# Mutating a nanobody against a Deinococcus YbjN protein

The target is a YbjN domain-containing protein from Deinococcus. Its binding site is a tyrosine-rich set of strands, bordered by a helix and by loops bearing acidic residues.

Target sequence: MKRNLLPLPLFLATLSLTALAPAHAVTADVLDARPASLVKVLSDEGYKPELRPGDDKTQPSIALKVSGDTIYLYFSGCENGLCRRVTASNGFEFPKDRGGLTKMLAGWNAEWYSQAYEDKDGVYLDASYMLTGGYTKANFTAWFDAYLEDYGDFGEKLY

Starting nanobody: DVQLVESGGGLVQAGGSLRLSCAASGFTISFGYMYWGRQAPGKGREWVSGIDGHFGSTAYASSVKGRFTISRDNAKNTLYLQMNNLKPEDTALYYCVKEVGARSASSNPQDVYDYWGQGTQVTVSS

Co-folded model of the target and the binder:
């Protein structure tokens, strides 16, 4: 390497530019906020998603079987076929002994990223994912895998 | 035991209305997805309309959209299909289905099959 006093900082600046080259990082896989794009992601990951289209008054959803359960994903904020969010929201029947349920749910919500809550009919576990601005398959899949892990762990704690 | 019992079918003239009911027992209908399907003589099964358990979101086959309304009464554990402006091509055996999607202390992770009713006959004469 030739030795030049401060021109090496210019060489280091060009190294910084090459180290920050943006095109090699993430360019190929940004997906749009259409429900069909997410169906394709789930299919590519080996699930068998069923798209349930909405209409003027209802938002679309996806159903898929996971370990014998049906897991539901609900789109929201949909305009012109583009949706702001998708929410995994799946229910559990009340345990036989409901003593301590409120405390268990508060403990869950203080420790985990999914939201647990009860209503008059049972207990739900929710997590939301933002679609606005685009997303990658890898990012969504990491989120969905985390939800499924929480779903299993929550069921174990609830019963 | 899980049971789904459909009722409200019958003979009706074209342009008429019927309301089908699906009374559920052995599970809570507020969870998971329920739907109405139909099977006309000599044809395959057709999905007609579905409703999700938590948000109550509904969907319809294009052949019935605007004429049929799916609903439920969680207190009665009953699913409904209001059918208006009936046509001869709506003649079919109508059945309700409950997807396995609620967990309970008694849930077997090997329960991979949905629950099916016996069906109720709808016949639309011209």
């Amino acid at each position: 390497m030739k030795r030049n006093l401060l021109p090496l900082p210019l060489f280091l600046a060009t190294l910084s530019l090459t180290a920050l080259a943006p095109a090699h990082a993430v360019t190929a896989d940004v997906l749009d906020a259409r429900p069909a794009s997410l169906v394709k992601v789930l299919s590519d990951e080996g699930y068998k998603p069923e798209l349930r289209p909405g209409d003027d008054k209802t938002q679309p959803s996806i159903a898929l079987k996971v370990s014998g359960d049906t897991i539901y994903l609900y789109f929201s904020g949909c305009e012109n076929g583009l949706c702001r969010r998708v929410t995994a929201s799946n229910g559990f029947e009340f345990p036989k002994d409901r003593g301590g349920l409120t405390k268990m749910l508060a403990g869950w919500n203080a420790e985990w990223y999914s939201q647990a809550y009860e209503d008059k009919d049972g207990v739900y576990l929710d997590a939301s994912y933002m679609l606005t601005g685009g997303y990658t398959k890898a990012n969504f899949t990491a989120w969905f895998d985390a939800y499924l892990e929480d779903y299993g762990d929550f069921g174990e704690k609830l019963y | 035991d899980v049971q789904l019992v459909e009722s409200g079918g019958g003979l009706v003239q074209a342009g008429g209305s019927l309301r089908l009911s699906c009374a559920a027992s052995g599970f809570t209908i507020s969870f998971g997805y329920m739907y109405w399907g139909r099977q006309a003589p000599g044809k395959g099964r057709e999905w007609v309309s579905g409703i999700d358990g938590h948000f109550g979101s509904t969907a319809y086959a294009s052949s019935v959209k605007g004429r049929f309304t799916i609903s439920r009464d969680n207190a009665k554990n009953t699913l409904y299909l209001q059918m208006n402006n009936l046509k001869p091509e709506d003649t079919a055996l109508y059945y309700c289905v409950k997807e396995v999607g609620a967990r309970s202390a008694s849930s077997n992770p090997q329960d991979v099959y949905d629950y099916w009713g016996q069906g109720t006959q709808v016949t639309v004469s011209s």

All structures and binding outcomes here come from computation, and none has been measured. Residues are numbered sequentially along each chain, not by an antibody scheme. Every mutation is in the nanobody, whose binding loops are CDR1, CDR2 and CDR3.

## Round 1: A102G and Q110E

Problem: In CDR3, A102 grazes target G91 and E93, while Q110 has no lasting target contact. What do A102G and Q110E do?

Solution: The design is far more likely to bind, by the model, and becomes the current lead. G102 only brushes target D69, G91, F92 and E93, and E110 stays unengaged. These contacts don't explain the gain, and neither mutation can be credited alone.

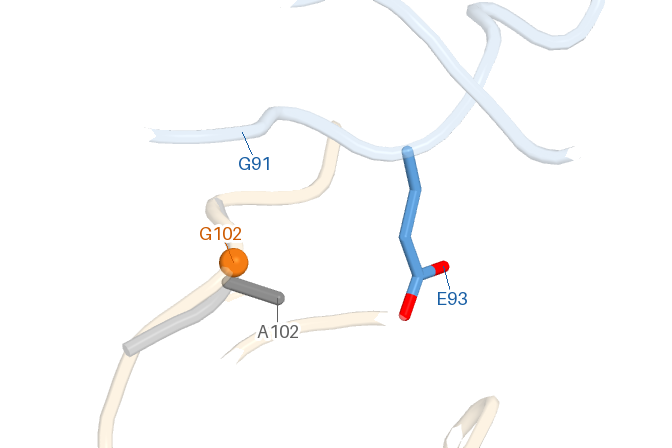
A102G beside target G91 and E93, with the old side chain gray, the new one orange and target residues blue. In every panel, a dashed line is a polar contact in that particular model; the text follows the consensus of the predictions, so the two can differ.

## Round 2: Y33Q and V112I

Problem: Y33 in CDR1 rests against target R52 and Y72, and V112 in CDR3 against target G68. How do Y33Q and V112I fare?

Solution: The pair is predicted to be harmful. Q33 still meets target Y72 and hydrogen-bonds to R52 and Y74, while I112 scarcely reaches target G68. The new bonds may not repay the lost packing.

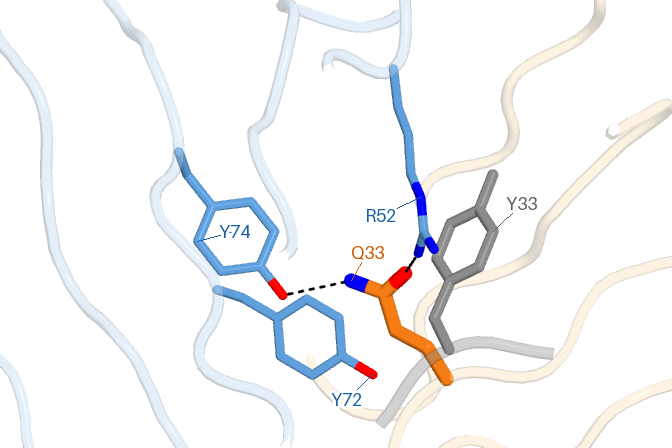
Y33Q with target R52, Y72 and Y74.

## Round 3: Y33K and V100I

Problem: V100 in CDR3 touches target K65 and D69 and pairs backbones with T70. What if V100I accompanies Y33K, replacing the ring beside target R52 and Y72?

Solution: Binding is far less likely, by the model. No reliable placement emerges, though lysine might be repelled by target R52.

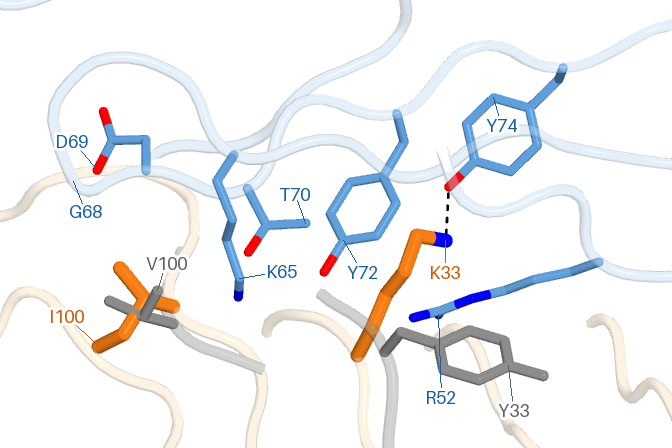
V100I and Y33K with target R52, K65, D69, T70 and Y72.

## Round 4: G101D and S104K

Problem: In CDR3, G101 skims target D69 and T70, and S104 leans on target E93. What happens when G101D and S104K add charges?

Solution: They are predicted to be very harmful, leaving the binding geometry uncertain. Aspartate near target D69 could bring crowding and repulsion, but its effect is not isolated.

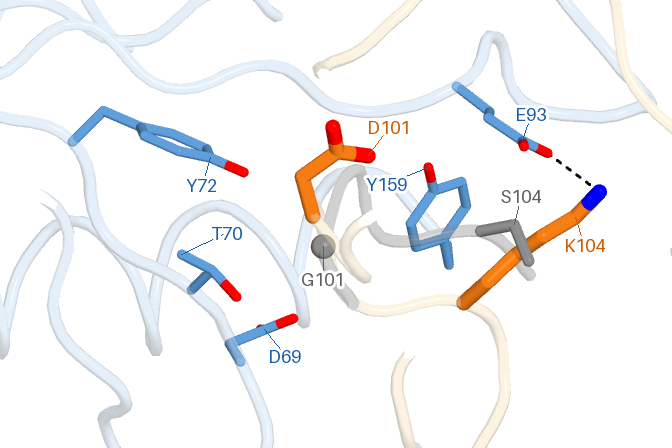
G101D and S104K with target D69, T70 and E93.

## Round 5: D52E and S57N

Problem: In CDR2, D52 hydrogen-bonds to target Y74, and S57 touches target T58. Do the conservative mutations D52E and S57N matter?

Solution: By the model, this design is less likely to bind. Both residues keep their neighbours, but E52 lacks the hydrogen bond, perhaps because glutamate is one carbon longer.

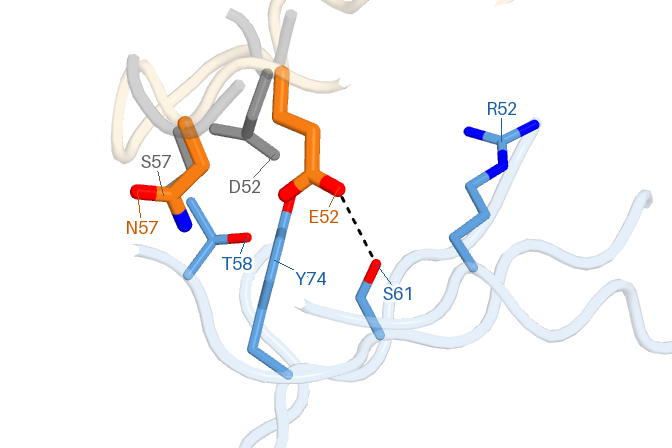
D52E and S57N with target T58 and Y74.

## Round 6: S30D

Problem: S30 in CDR1 hydrogen-bonds to target D121. How does S30D compare?

Solution: It is predicted to be harmful. D30 touches target D121 without that bond, and the two acids probably repel. Nanobody H54 gains contact with target D119, while nanobody F31 loses target Y124.

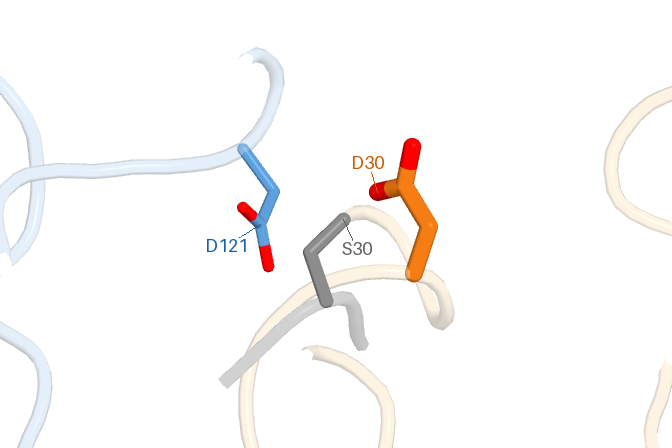
S30D with target D121.

## Round 7: H54R and V100P

Problem: H54 in CDR2 lies against target Y117 and Y124, hydrogen-bonding to the former. Nanobody V100 meets target K65, D69 and T70. What follows from H54R and V100P?

Solution: Together they are predicted to be helpful, and both join the current lead. R54 hydrogen-bonds to target S89 and Y117 and lies against Y74 and Y124. P100 retains target D69 and one bond to T70. Nanobody T28, S57 and T58 also gain hydrogen bonds. Arginine's reach, proline's rigidity or both may be responsible.

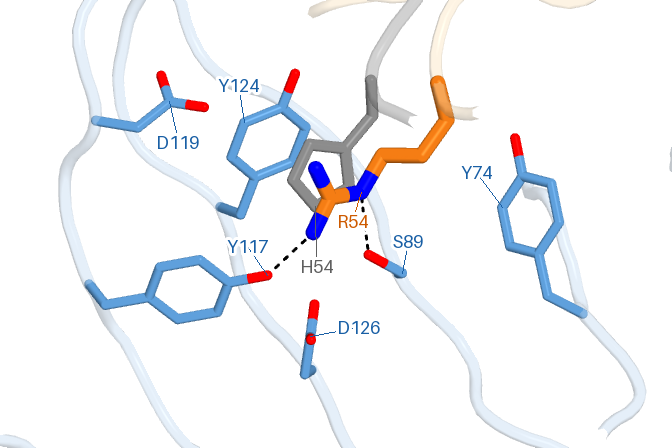
H54R with target Y74, S89, Y117 and Y124.

## Round 8: D52L

Problem: Nanobody D52 both touches and hydrogen-bonds to target Y74. What does the similarly branched but nonpolar D52L do?

Solution: The nanobody becomes far less likely to bind, by the model, with no dependable bound structure. Leucine's side chain cannot hydrogen-bond, which suggests that aspartate's polarity matters here.

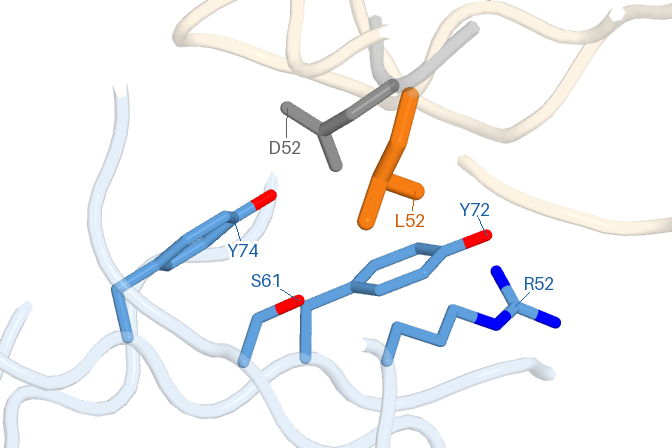
D52L with target R52, Y72 and Y74.

## Round 9: A105L

Problem: A105 in CDR3 sits against target Y159. How does the larger side chain of A105L fare?

Solution: This mutation is predicted to be harmful. L105 still meets target Y159, but nanobody P100 shifts from target D69 to K65. Nanobody R103 loses its backbone bond to target G91, and nanobody P109 leaves target S67. The bulk seems to displace the loop.

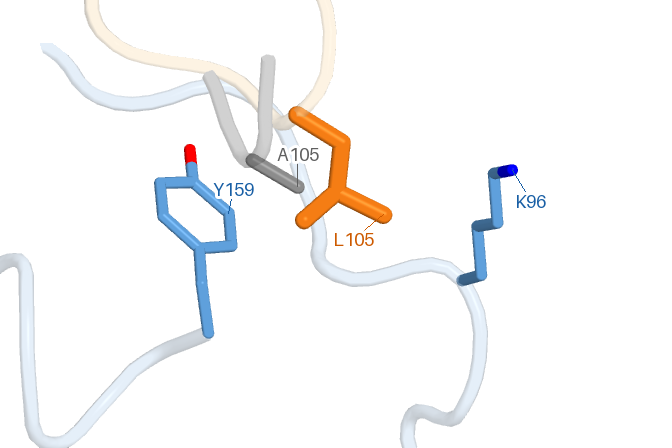
A105L with target K96 and Y159.

## Round 10: G102Y

Problem: Nanobody G102 now makes only glancing contact with target D69 and G91. What does G102Y change?

Solution: By the model, binding becomes much less likely. Y102 presses on target E93, while nanobody P100, R103 and P109 change contacts as in round 9. The ring probably fits only at the expense of the loop's shape.

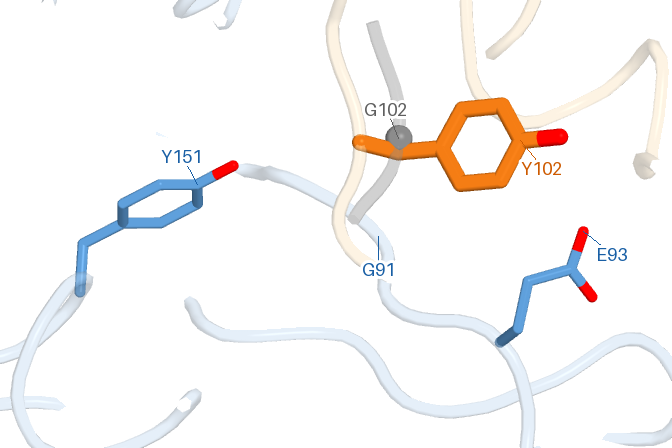
G102Y with target G91, E93 and Y151.

## Round 11: P100T and D111P

Problem: In CDR3, P100 contacts target D69 and T70, and D111 grazes target G68. What comes of P100T with D111P?

Solution: The combination is predicted to be harmful. T100 hydrogen-bonds to target K65, G68 and T70, and P111 remains peripheral. Nanobody P109 loses its hold on target S67 and G68, and nanobody F31 on target D121. Either mutation could be reshaping CDR3.

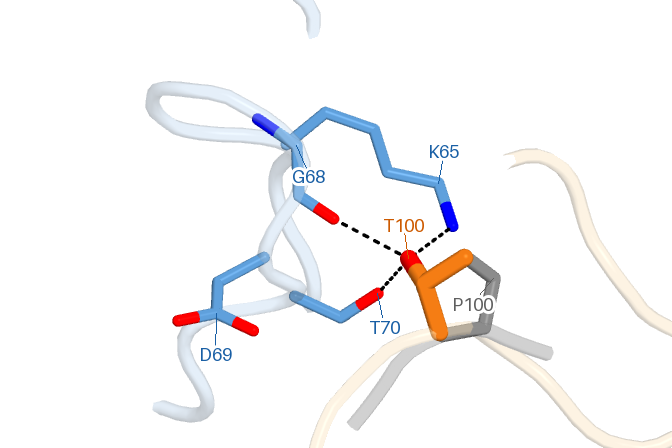
P100T with target K65, G68, D69 and T70.

## Round 12: P100N

Problem: Nanobody P100 rests on target D69, its backbone bonded to target T70. What about P100N alone?

Solution: The variant is less likely to bind, by the model. N100 hydrogen-bonds to target G68 and T70, and nanobody R103 gains target D69, but nanobody P109 loses target S67. Proline's constraint may be worth more than extra bonds.

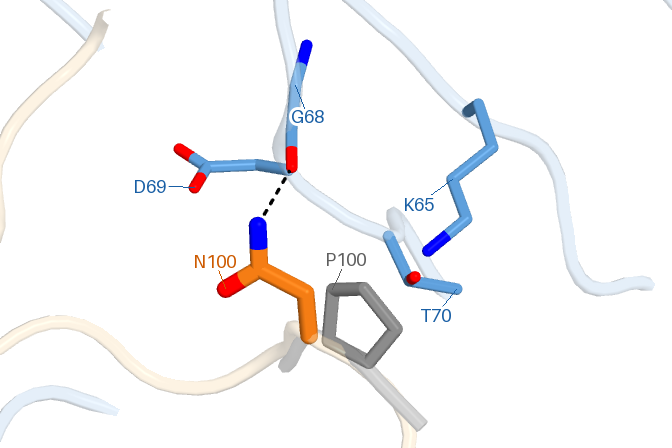
P100N with target G68, D69 and T70.

## Round 13: D52M and P109M

Problem: Nanobody D52 bonds to target Y74, while P109 in CDR3 touches target S67 and pairs backbones with G68. How do D52M and P109M perform?

Solution: They are predicted to be strongly harmful, and the complex is too uncertain to read contacts from. This echoes D52L, although losing the proline may contribute.

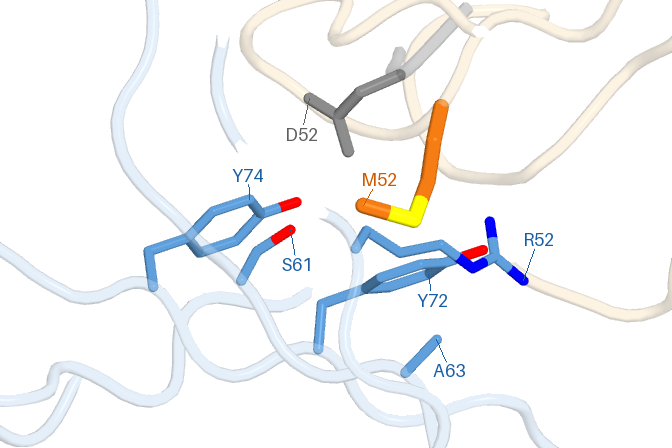
D52M with target R52, S61, Y72 and Y74.

## Round 14: P100Y

Problem: P100Y puts an aromatic ring where proline meets target D69 and T70. What is the effect?

Solution: The swap is predicted to be harmful. Y100 spreads across target K65, G68 and D69 and keeps the T70 bond, while nanobody G102 bonds to target D69. Yet nanobody P109 again loses target S67, suggesting that P100 helps position the loop.

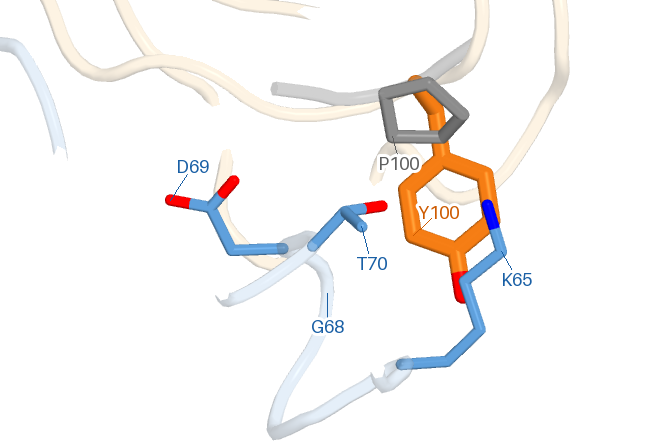
P100Y with target K65, G68, D69 and T70.

## Round 15: F31P and S104R

Problem: F31 in CDR1 nestles among target G91, F92, E93, D121, G122 and Y124. Nanobody S104 also touches target E93. What do F31P and S104R bring?

Solution: The result is far less likely to bind, by the model, and has no trustworthy placement. Proline may distort CDR1, or a long side chain at 104 may fit poorly.

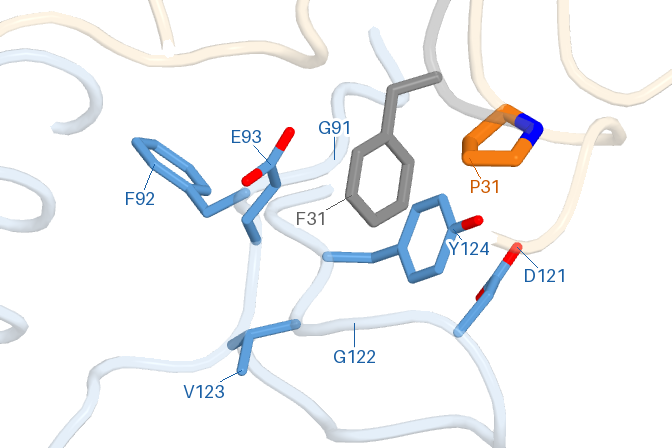
F31P with target F92, E93, D121 and Y124.

## Round 16: S30R

Problem: Nanobody S30 hydrogen-bonds to the acidic target D121. What does a positive charge, S30R, do?

Solution: It is predicted to be harmless but no real gain, so the current lead keeps serine. R30 forms salt bridges with target D119 and D121 and hydrogen-bonds to Y124, while nanobody F31 loses target D121. The cost of immobilizing and desolvating arginine may cancel the benefit.

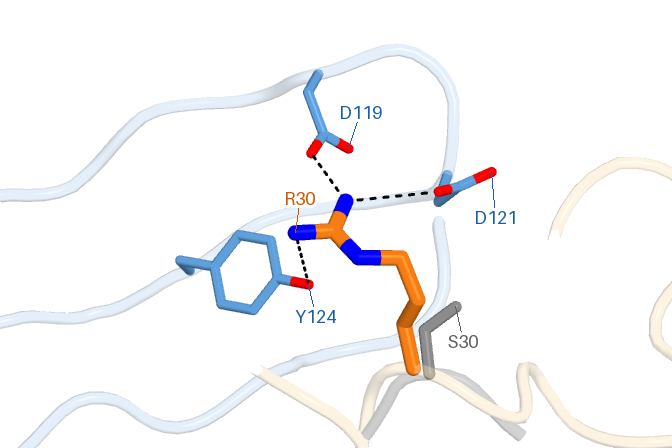
S30R with target D119, D121 and Y124.

## Round 17: F31L

Problem: Nanobody F31 spans target G91 to E93, along with D121, G122 and Y124. How does the smaller, still hydrophobic F31L compare?

Solution: It is predicted to be helpful and enters the current lead. L31 packs only against target F92, E93 and Y124, and nanobody E99 no longer sits near the like-charged target E50. That relief also accompanies S30R without a gain, so an easier fit for leucine may matter more.

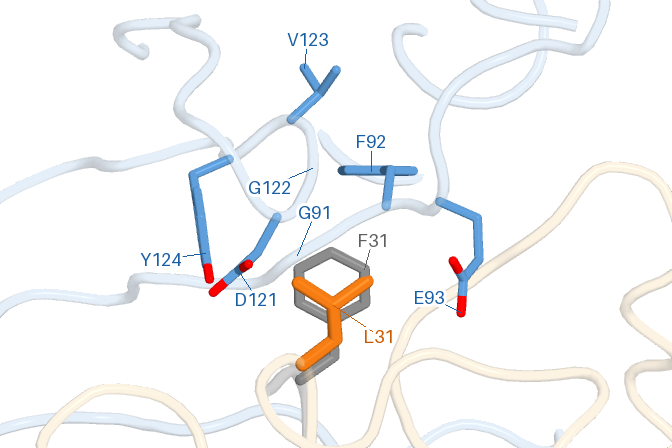
F31L with target F92, E93 and Y124.

## Round 18: Y33S and D52Q

Problem: Nanobody Y33 lies against target R52 and Y72, and nanobody D52 bonds to target Y74. What happens with Y33S and D52Q?

Solution: Binding is less likely, by the model. S33 hydrogen-bonds to target R52 and Y72, and Q52 to target R52 and S61. Nanobody R54 gains a salt bridge to target D126, but positions 52 and 54 both release target Y74. That loss, or the missing ring, may outweigh the new bonds.

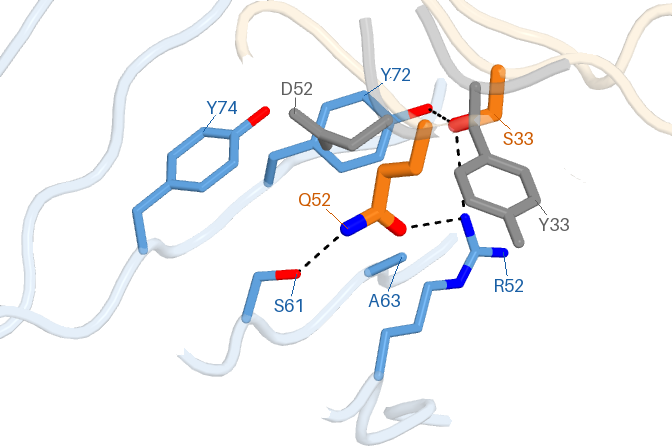
D52Q and Y33S with target R52, S61, Y72 and Y74.

## The final design

The best design comes from round 17 and carries F31L, H54R, V100P, A102G and Q110E. By the model, it is far more likely to bind than the start, and its interface is confidently predicted.

Final sequence: DVQLVESGGGLVQAGGSLRLSCAASGFTISLGYMYWGRQAPGKGREWVSGIDGRFGSTAYASSVKGRFTISRDNAKNTLYLQMNNLKPEDTALYYCVKEPGGRSASSNPEDVYDYWGQGTQVTVSS

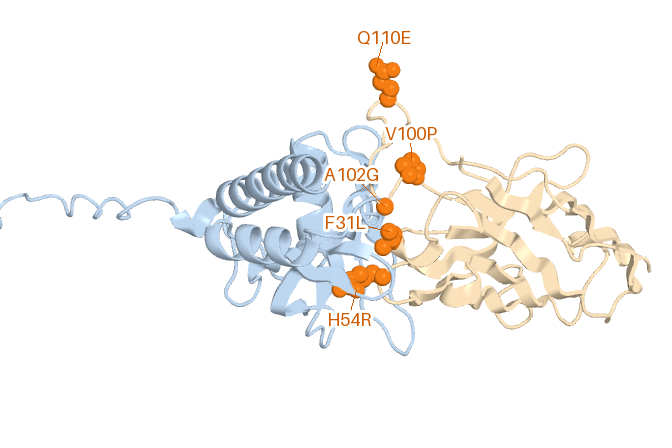
The final complex, with the target pale blue, the nanobody pale orange and side chains that differ from the start as orange spheres.

## What this target wants

The predictions favor close contact with the target's strand tyrosines: an aromatic Y33 on target Y72, a short acidic D52 bonded to target Y74, and a long R54 reaching target Y117 and Y124. Nearby, they prefer leucine to phenylalanine at nanobody position 31 and accept serine or arginine at 30. Nanobody E99 and D114 supply salt bridges to target R52 and K65, respectively.

In CDR3, they favor proline at 100 and small residues at 102 and 105. That loop lets R103 pair backbones with target G91 and E93, and P109 hold target S67 and G68.

They disfavor an acid at nanobody position 30, a hydrophobic residue at 52 and bulk at 102 or 105. Replacing nanobody Y33 or putting a positive charge at 104 also fares poorly, though only paired mutations test these. Added contacts tend not to pay, by the model, when they cost the existing fit.